The target was the ADP-ribose pyrophosphatase YjhB from Intrasporangiaceae, a member of the NUDIX family. The site was a surface made mostly of strands and loops, where a small nonpolar patch lay among charged side chains.

Target sequence: MPTPADDADTADTDVGVEVVHRRAVRVVLLDERDHVLMIHGCDPRNPERTYWYSLGGGVEEGEDTREAAVREVWEETGLRLAPEELVGPLREDVVVFPFDGRQIHQEQVFFGARTTRFEAAPAAFEELEELSTITIDWLPGRALGQVAETVFPEFLAELVEDLVAREAATSAPTSQNWL

The starting design, a minibinder of 68 residues: LSGEFLDQLTPEQRELFEREFELKPIEEFFPPGVKSIEEMTPEQKDEFYRDFALVYLRPELPGVDFSR

A model of the two together, with the target as the first chain:
């Protein structure tokens, strides 16, 4: 399946093409320094066009979104999460992009998770993913707005801030007084 | 400025790095609790320079290995 990064500038969205609805999940995975694990990829048809995008992929038939998120993280990084370790949904979004002569309307759900930094190694990449993936690497969460290459989603920095804020709220001492 | 990451750079890439390093904000790349480059261990400095370059300069640094 193509990524949202394949879509906006090359799309012929004004043409009356077949519309396909798809569901996907995305995972904002932070290490202990608030770095985000991201896929660095290219357009196989134009390898000079490179971009970063979040972990995730399509939801399979009969699979709920948390199951899909756990599966995709494992496939892409080798990290095994339990569904309960996911925070969220942080955001729900719709992206529209062309693929194989069709216009894809993808509903996506973003989750967050925390881990200790590790070196990601894909456990189960398909052939297209192998051709289009340059690396999987950690980007500093506080510097996402400064990244020279394109980063998807464009609101990723907001999601990182939200995830960090949620953690601070759950870790803060309650003001519940005595008794 | 020194370390394994920077040793990869050609003279032209090193000049670019040093110029941008003086111009761009660097504090976002500091390890938690660190307030200056002088406080960093050699390993922290190497990671710090790599992160800076990864964010600001990667398209300008062909052939450089950013992996860890």

The binder met this site mainly through its third helix, which lay across the target's Pro140 and reached from Arg33 on one side to Glu149 on the other. A binder loop carrying Glu27, Glu28 and Phe29 sat alongside, near the target's Arg142 and Ala143. All the structures and effects described here were predicted rather than measured, and real binding may differ.

In the model, the first mutation, V55I, appeared to leave the binder worse at binding the target. In the parent, meaning the best design so far, Val55 on the third helix nestled among the target's Pro140, Ala143, Gln146 and Val147, with a main-chain hydrogen bond to Ala148. The mutant could not be placed reliably, but I suspect that this niche had little room for an extra carbon.

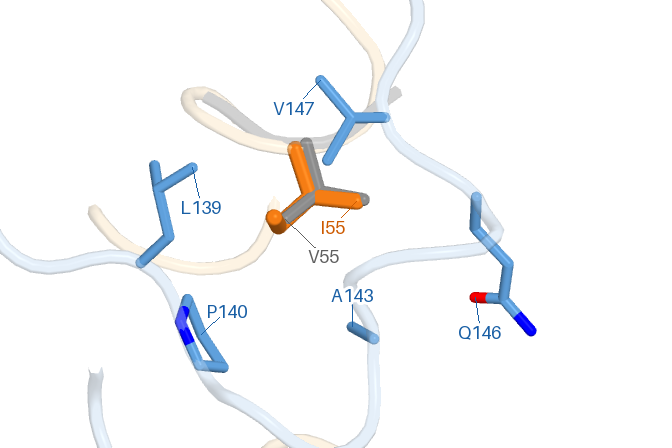
V55I, with the old side chain in gray, the new one in orange, and the target's Leu139, Pro140, Ala143, Gln146 and Val147 in blue. Only one of the repeated predictions is pictured each time, with dashes for its possible hydrogen bonds; the text goes by what most predictions agree on, which may be fewer bonds.

With R58H included, the binder was expected to fall far short of the parent. Arg58, on the same helix, had rested against the target's His40 and formed a salt bridge with Glu149. No dependable pose emerged for the mutant. Histidine is shorter and mostly uncharged, so it probably could not stand in for arginine across that gap.

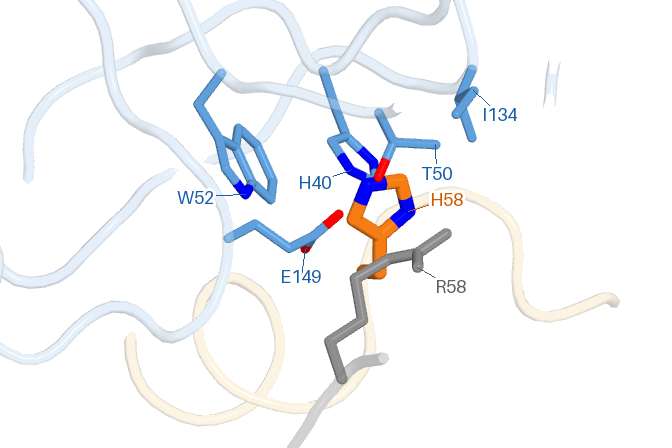
R58H laid onto the parent's pose, near the target's His40, Trp52 and Glu149.

Against the target, V55H made for a much worse predicted binder, with no clear docking arrangement. It put a bulky, polar ring where the valine had fitted against the target's Pro140 and Val147. Taken with the isoleucine result, this suggested that extra size was unwelcome here, and size combined with polarity more so.

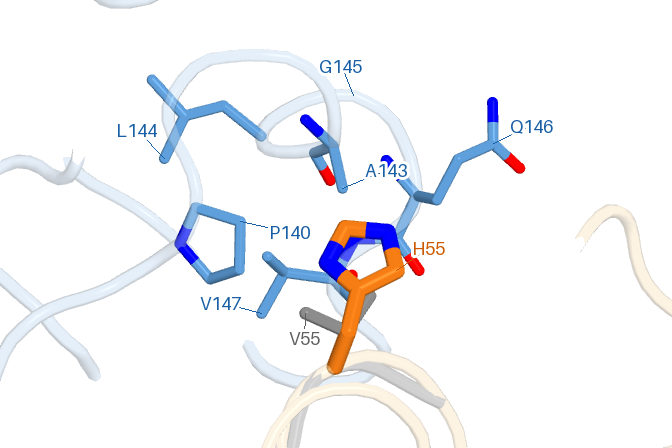
V55H superimposed on the parent's pose, among the target's Pro140, Ala143, Gln146 and Val147.

The F66K mutant was computed to be a weaker binder than the parent. Phe66 sat in a loop near the binder's C terminus and only grazed the target's Asp137. A lysine might in principle have paired with that aspartate, but the mutant's placement was uncertain, and so faint an original contact did not explain the loss.

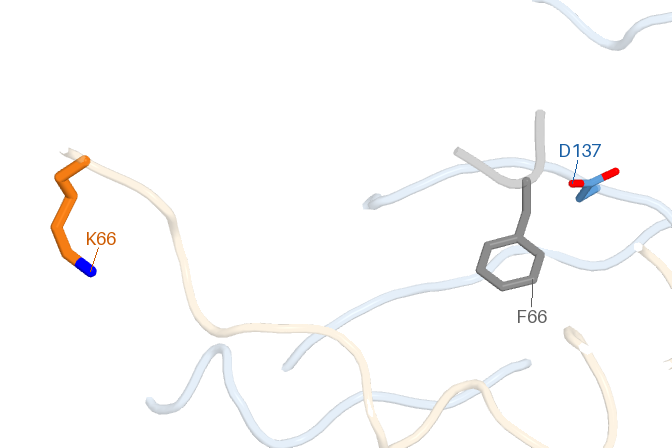
F66K laid onto the parent's pose, beside the target's Asp137.

Y56F was a large loss for predicted binding. Tyr56, on the third helix, had leaned against the target's Gln146, and removing just its hydroxyl left the complex without a trustworthy pose. The hydroxyl therefore seemed to matter, although it had shown no hydrogen bond to the target that would say why.

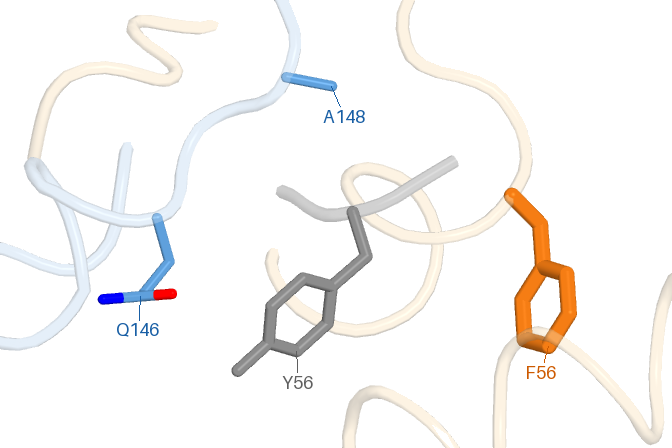
Y56F overlaid on the parent's pose, with the target's Gln146 and Ala148.

Carrying E28P, the modelled complex appeared more stable than the parent's. Glu28 had engaged the target's Arg142 through a backbone hydrogen bond, whereas the proline packed against that arginine. Since proline also restricts the backbone, it may have held the binder's loop in a shape that suited the site. This mutant became the parent.

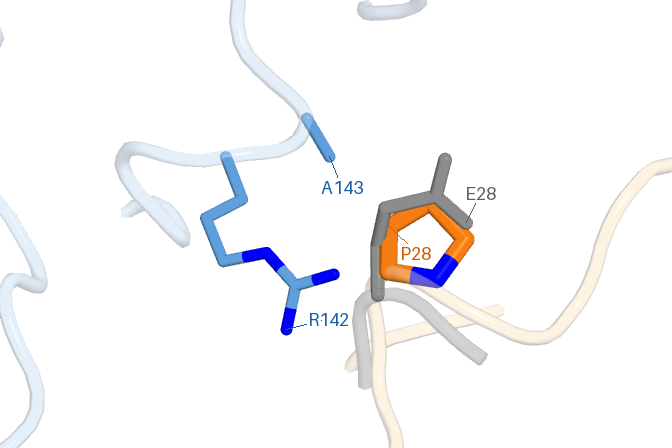
E28P beside the target's Arg142 and Ala143.

E47Y appeared, in the model, to weaken the binder's hold on the target. Glu47 on the third helix had made a salt bridge with the target's Arg33, and the tyrosine lay against Arg33 and Arg117 instead. New contacts formed elsewhere, including a salt bridge from the binder's Glu43 to Arg33. However, Val55 lost its contact with the target's Ala143 and its hydrogen bond to Ala148, and the binder's Pro59 came away from Glu149. Gains at one end of the helix apparently did not repay the loosening at the other.

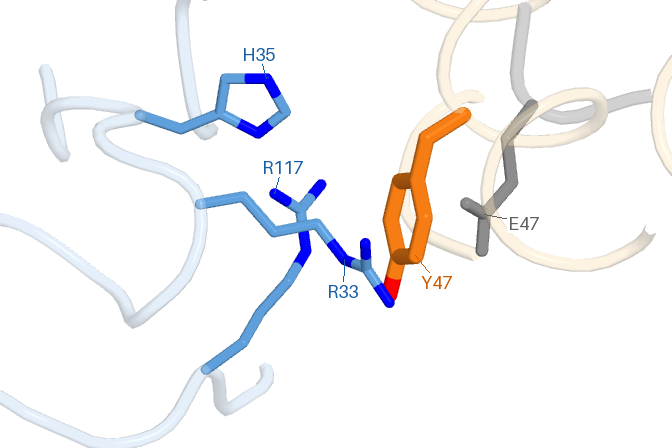
E47Y with the target's Arg33, His35 and Arg117.

As long as it carried R58P, the binder was predicted to underperform the parent by a wide margin. In this parent, Arg58 hydrogen-bonded to the target's His40 as well as packing against it and pairing with Glu149. Proline kept only a glancing contact with Glu149 and, having no amide hydrogen, may also have disturbed the helix.

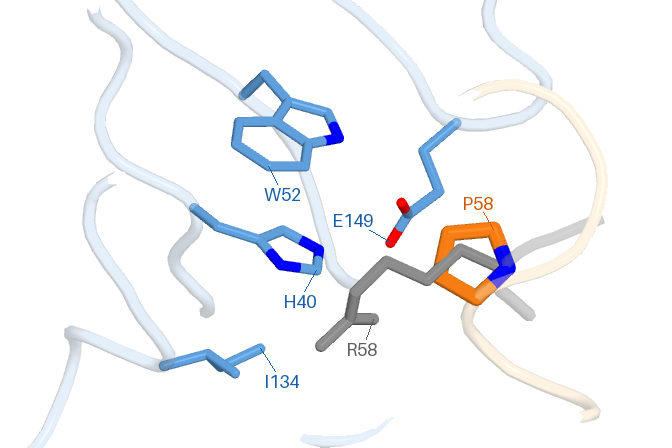
R58P with the target's His40, Trp52, Ile134 and Glu149.

F29H made for a far poorer binder in the prediction. Phe29 had reached from the binder's loop onto the target's Pro140 and Ala143, and the mutant had no convincing position on the target. Neither of those side chains offers a hydrogen-bonding partner, so a smaller, more polar ring was presumably a poor cover for them.

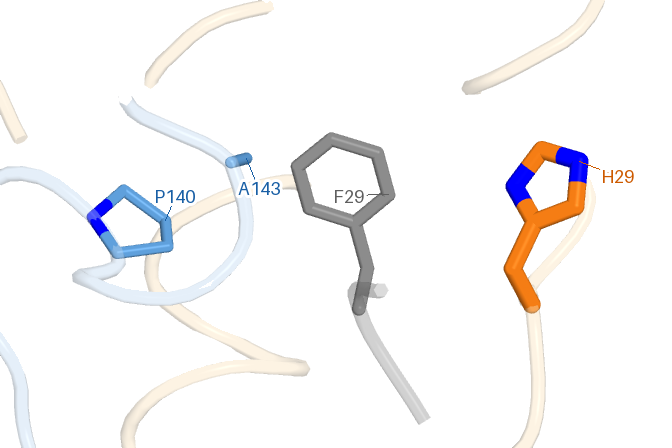
F29H laid onto the parent's pose, next to the target's Pro140 and Ala143.

The F66H mutant was modelled as a much weaker binder than the parent. Histidine brushed the target's Asp137 just as phenylalanine had, so the contacts gave no account of the drop. One possibility was that the phenylalanine helped organize the binder's own tail.

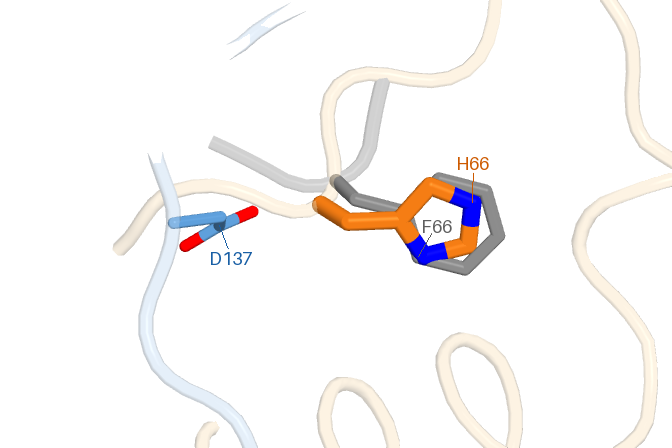
F66H near the target's Asp137.

R58T counted as a loss for computed binding. Threonine only skimmed the target's His40 and Glu149, giving up the arginine's hydrogen bond and salt bridge. It cost less than histidine or proline had, but all three results fitted a need for a long, positively charged side chain at this point on the helix.

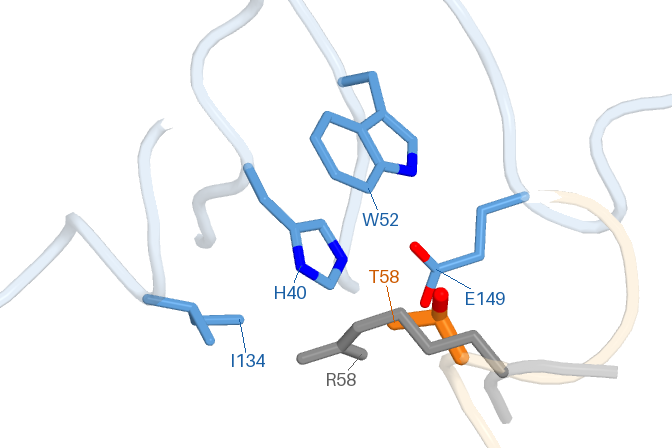
R58T facing the target's His40, Trp52, Ile134 and Glu149.

With F66M, the predicted complex looked less stable than the parent's. Methionine made the same marginal contact with the target's Asp137, again leaving the outcome unexplained. Since a flexible nonpolar side chain had now fallen short along with lysine and histidine, whatever Phe66 contributed seemed to depend on the phenyl ring itself.

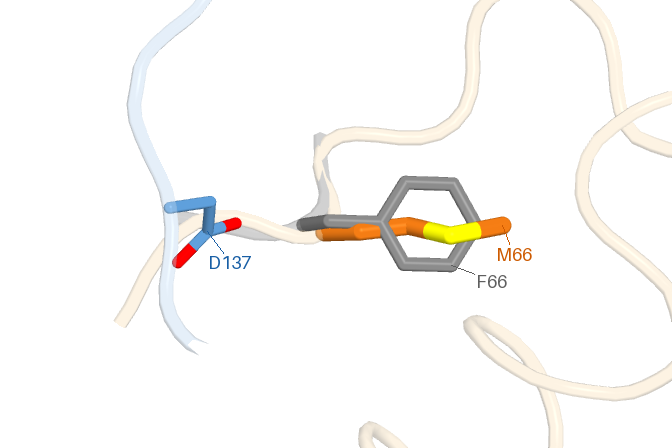
F66M alongside the target's Asp137.

In the model, E27R seemed to leave the binder less able to bind. The loop residue Glu27 had only a tenuous contact with the target's Arg142 in this parent, and the new arginine found no lasting partner. The binder's Pro32 gained a contact with Arg142 and its Asp51 a hydrogen bond to the target's His35, but Val55 slipped off Ala143. That slip, or the added positive charge in the neighborhood of Arg142, may have outweighed the gains.

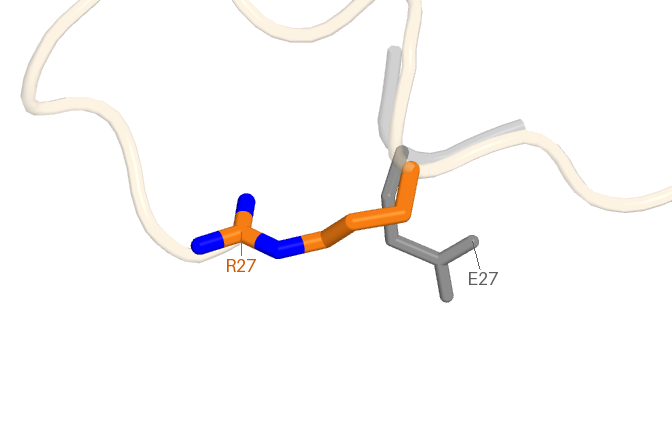
E27R, with no target residue close enough to be drawn.

With Y56K in place, the binder was expected to bind far less well than the parent. The ring that had rested on the target's Gln146 was gone, and the model could not settle on a pose. As neither phenylalanine nor a flexible polar chain could substitute, the position probably needed both the ring and the hydroxyl of tyrosine.

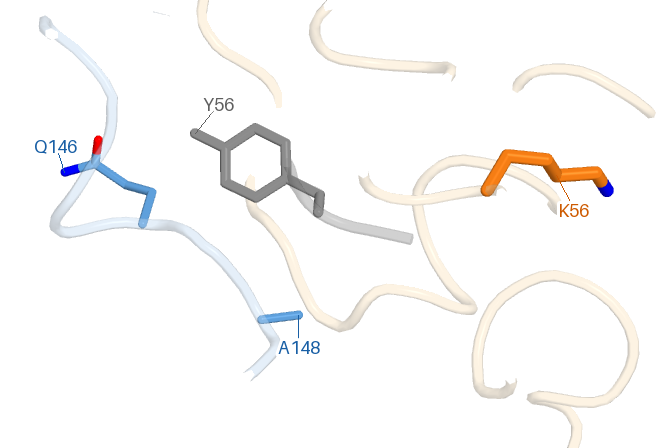
Y56K superimposed on the parent's pose, near the target's Gln146 and Ala148.

Against the target, L54K made for a better predicted binder. Leu54, on the third helix, had lain against the target's Trp52 and Leu139. The lysine formed a salt bridge with Asp137 and a hydrogen bond to the backbone of Trp138. Its charge also came near the target's Arg117, but the new polar partners seemed to more than offset that repulsion. L54K was carried forward along with E28P.

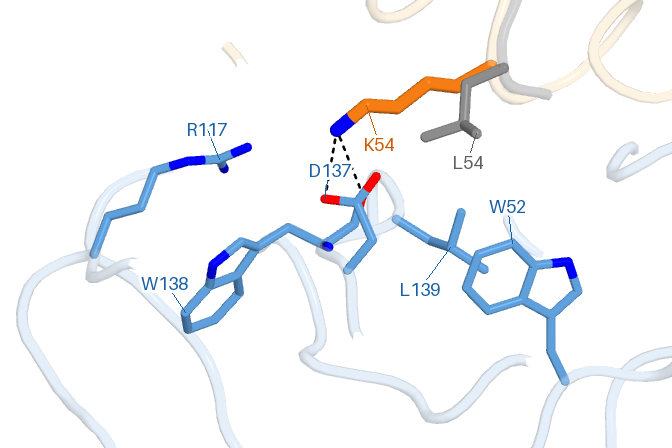
L54K among the target's Trp52, Arg117, Asp137, Trp138 and Leu139.

The S67R mutant was computed to be a stronger binder than that parent. Ser67, in the binder's C-terminal loop, had made no persistent contact with the target, whereas arginine reached the target's Glu119 and formed a salt bridge. This probably extended the interface at little cost, since the serine had no contact to give up. The parent now held E28P, L54K and S67R.

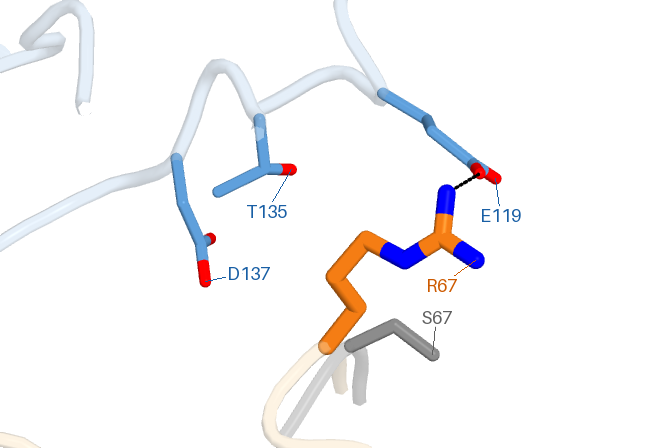
S67R with the target's Glu119, Thr135 and Asp137.

D51K was a heavy loss for modelled binding. Asp51 on the third helix had sat against the target's Pro140, and the mutant could not be docked with any certainty. Lysine may have been too long for that spot, and reversing the charge near the target's Arg33 and the binder's own Lys54 may have added repulsion.

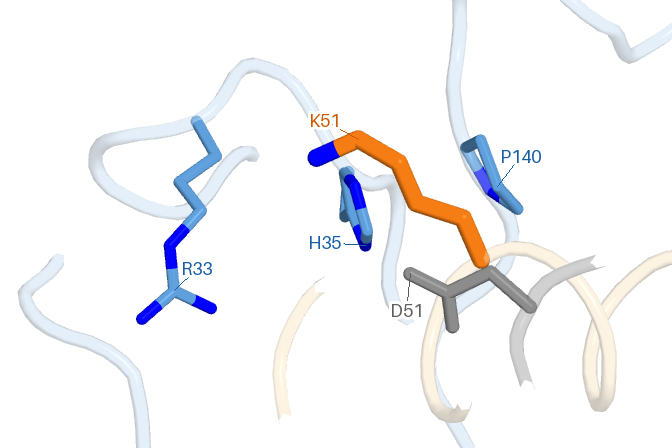
D51K laid onto the parent's pose, with the target's Arg33, His35 and Pro140.

Carrying F29W, the complex appeared less stable in the prediction than the parent's. Tryptophan kept the loop's contact with the target's Ala143 but lost Pro140. Packing also lapsed between the binder's Pro28, Lys54 and Arg58 and the target's Arg142, Leu139 and His40, respectively. I took this to mean that the larger ring kept the binder from seating fully.

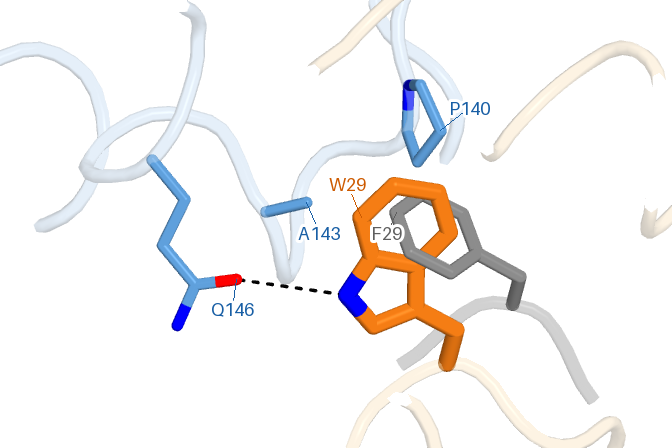
F29W beside the target's Pro140, Ala143 and Gln146.

The best design overall combined E28P, L54K and S67R. It was predicted to bind far better than the starting design, and its interface was modelled with confidence.

Final sequence: LSGEFLDQLTPEQRELFEREFELKPIEPFFPPGVKSIEEMTPEQKDEFYRDFAKVYLRPELPGVDFRR

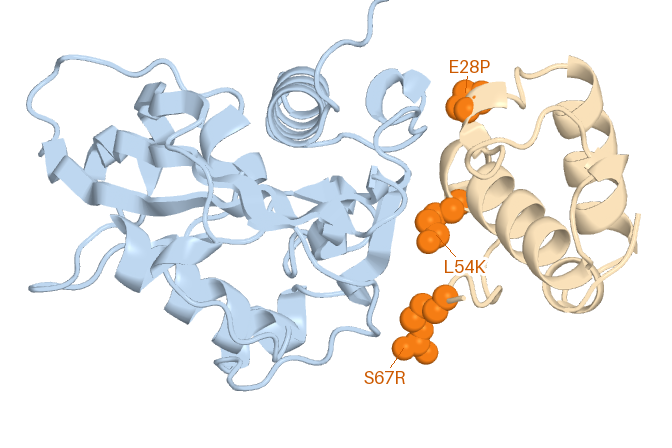
The whole final complex, with the target in pale blue, the binder in pale orange, and the side chains that differ from the start as orange spheres.

What the predictions favored against this target was, first, a closely fitted center. The binder's Phe29 and Val55 covered the target's Pro140 and Ala143, with Val55 also bonded to the main chain of Ala148. Position 29 did best with a plain phenyl ring and position 55 with a small branched side chain, and larger or more polar replacements fared worse at both. Beside them, the model preferred a short, acidic Asp51 against the target's Pro140 and a tyrosine at 56 against Gln146. The binder's Pro59 rested on Ala148 and Glu149, but was never varied.

Around that center, the predictions favored charges matched to their local partners: the binder's Glu47 for the target's Arg33, Lys54 for Asp137, and Arg67 for Glu119. They also favored a proline at binder position 28 against the target's Arg142, and a long arginine at 58, which had paired with the target's Glu149 in earlier parents and engaged His40 and Trp52 in the final design. The changes to avoid were shortening Arg58, trading Glu47 for tyrosine, putting positive charge at binder positions 27 or 51, and replacing Phe66, which mattered to predicted binding even though it hardly met the target.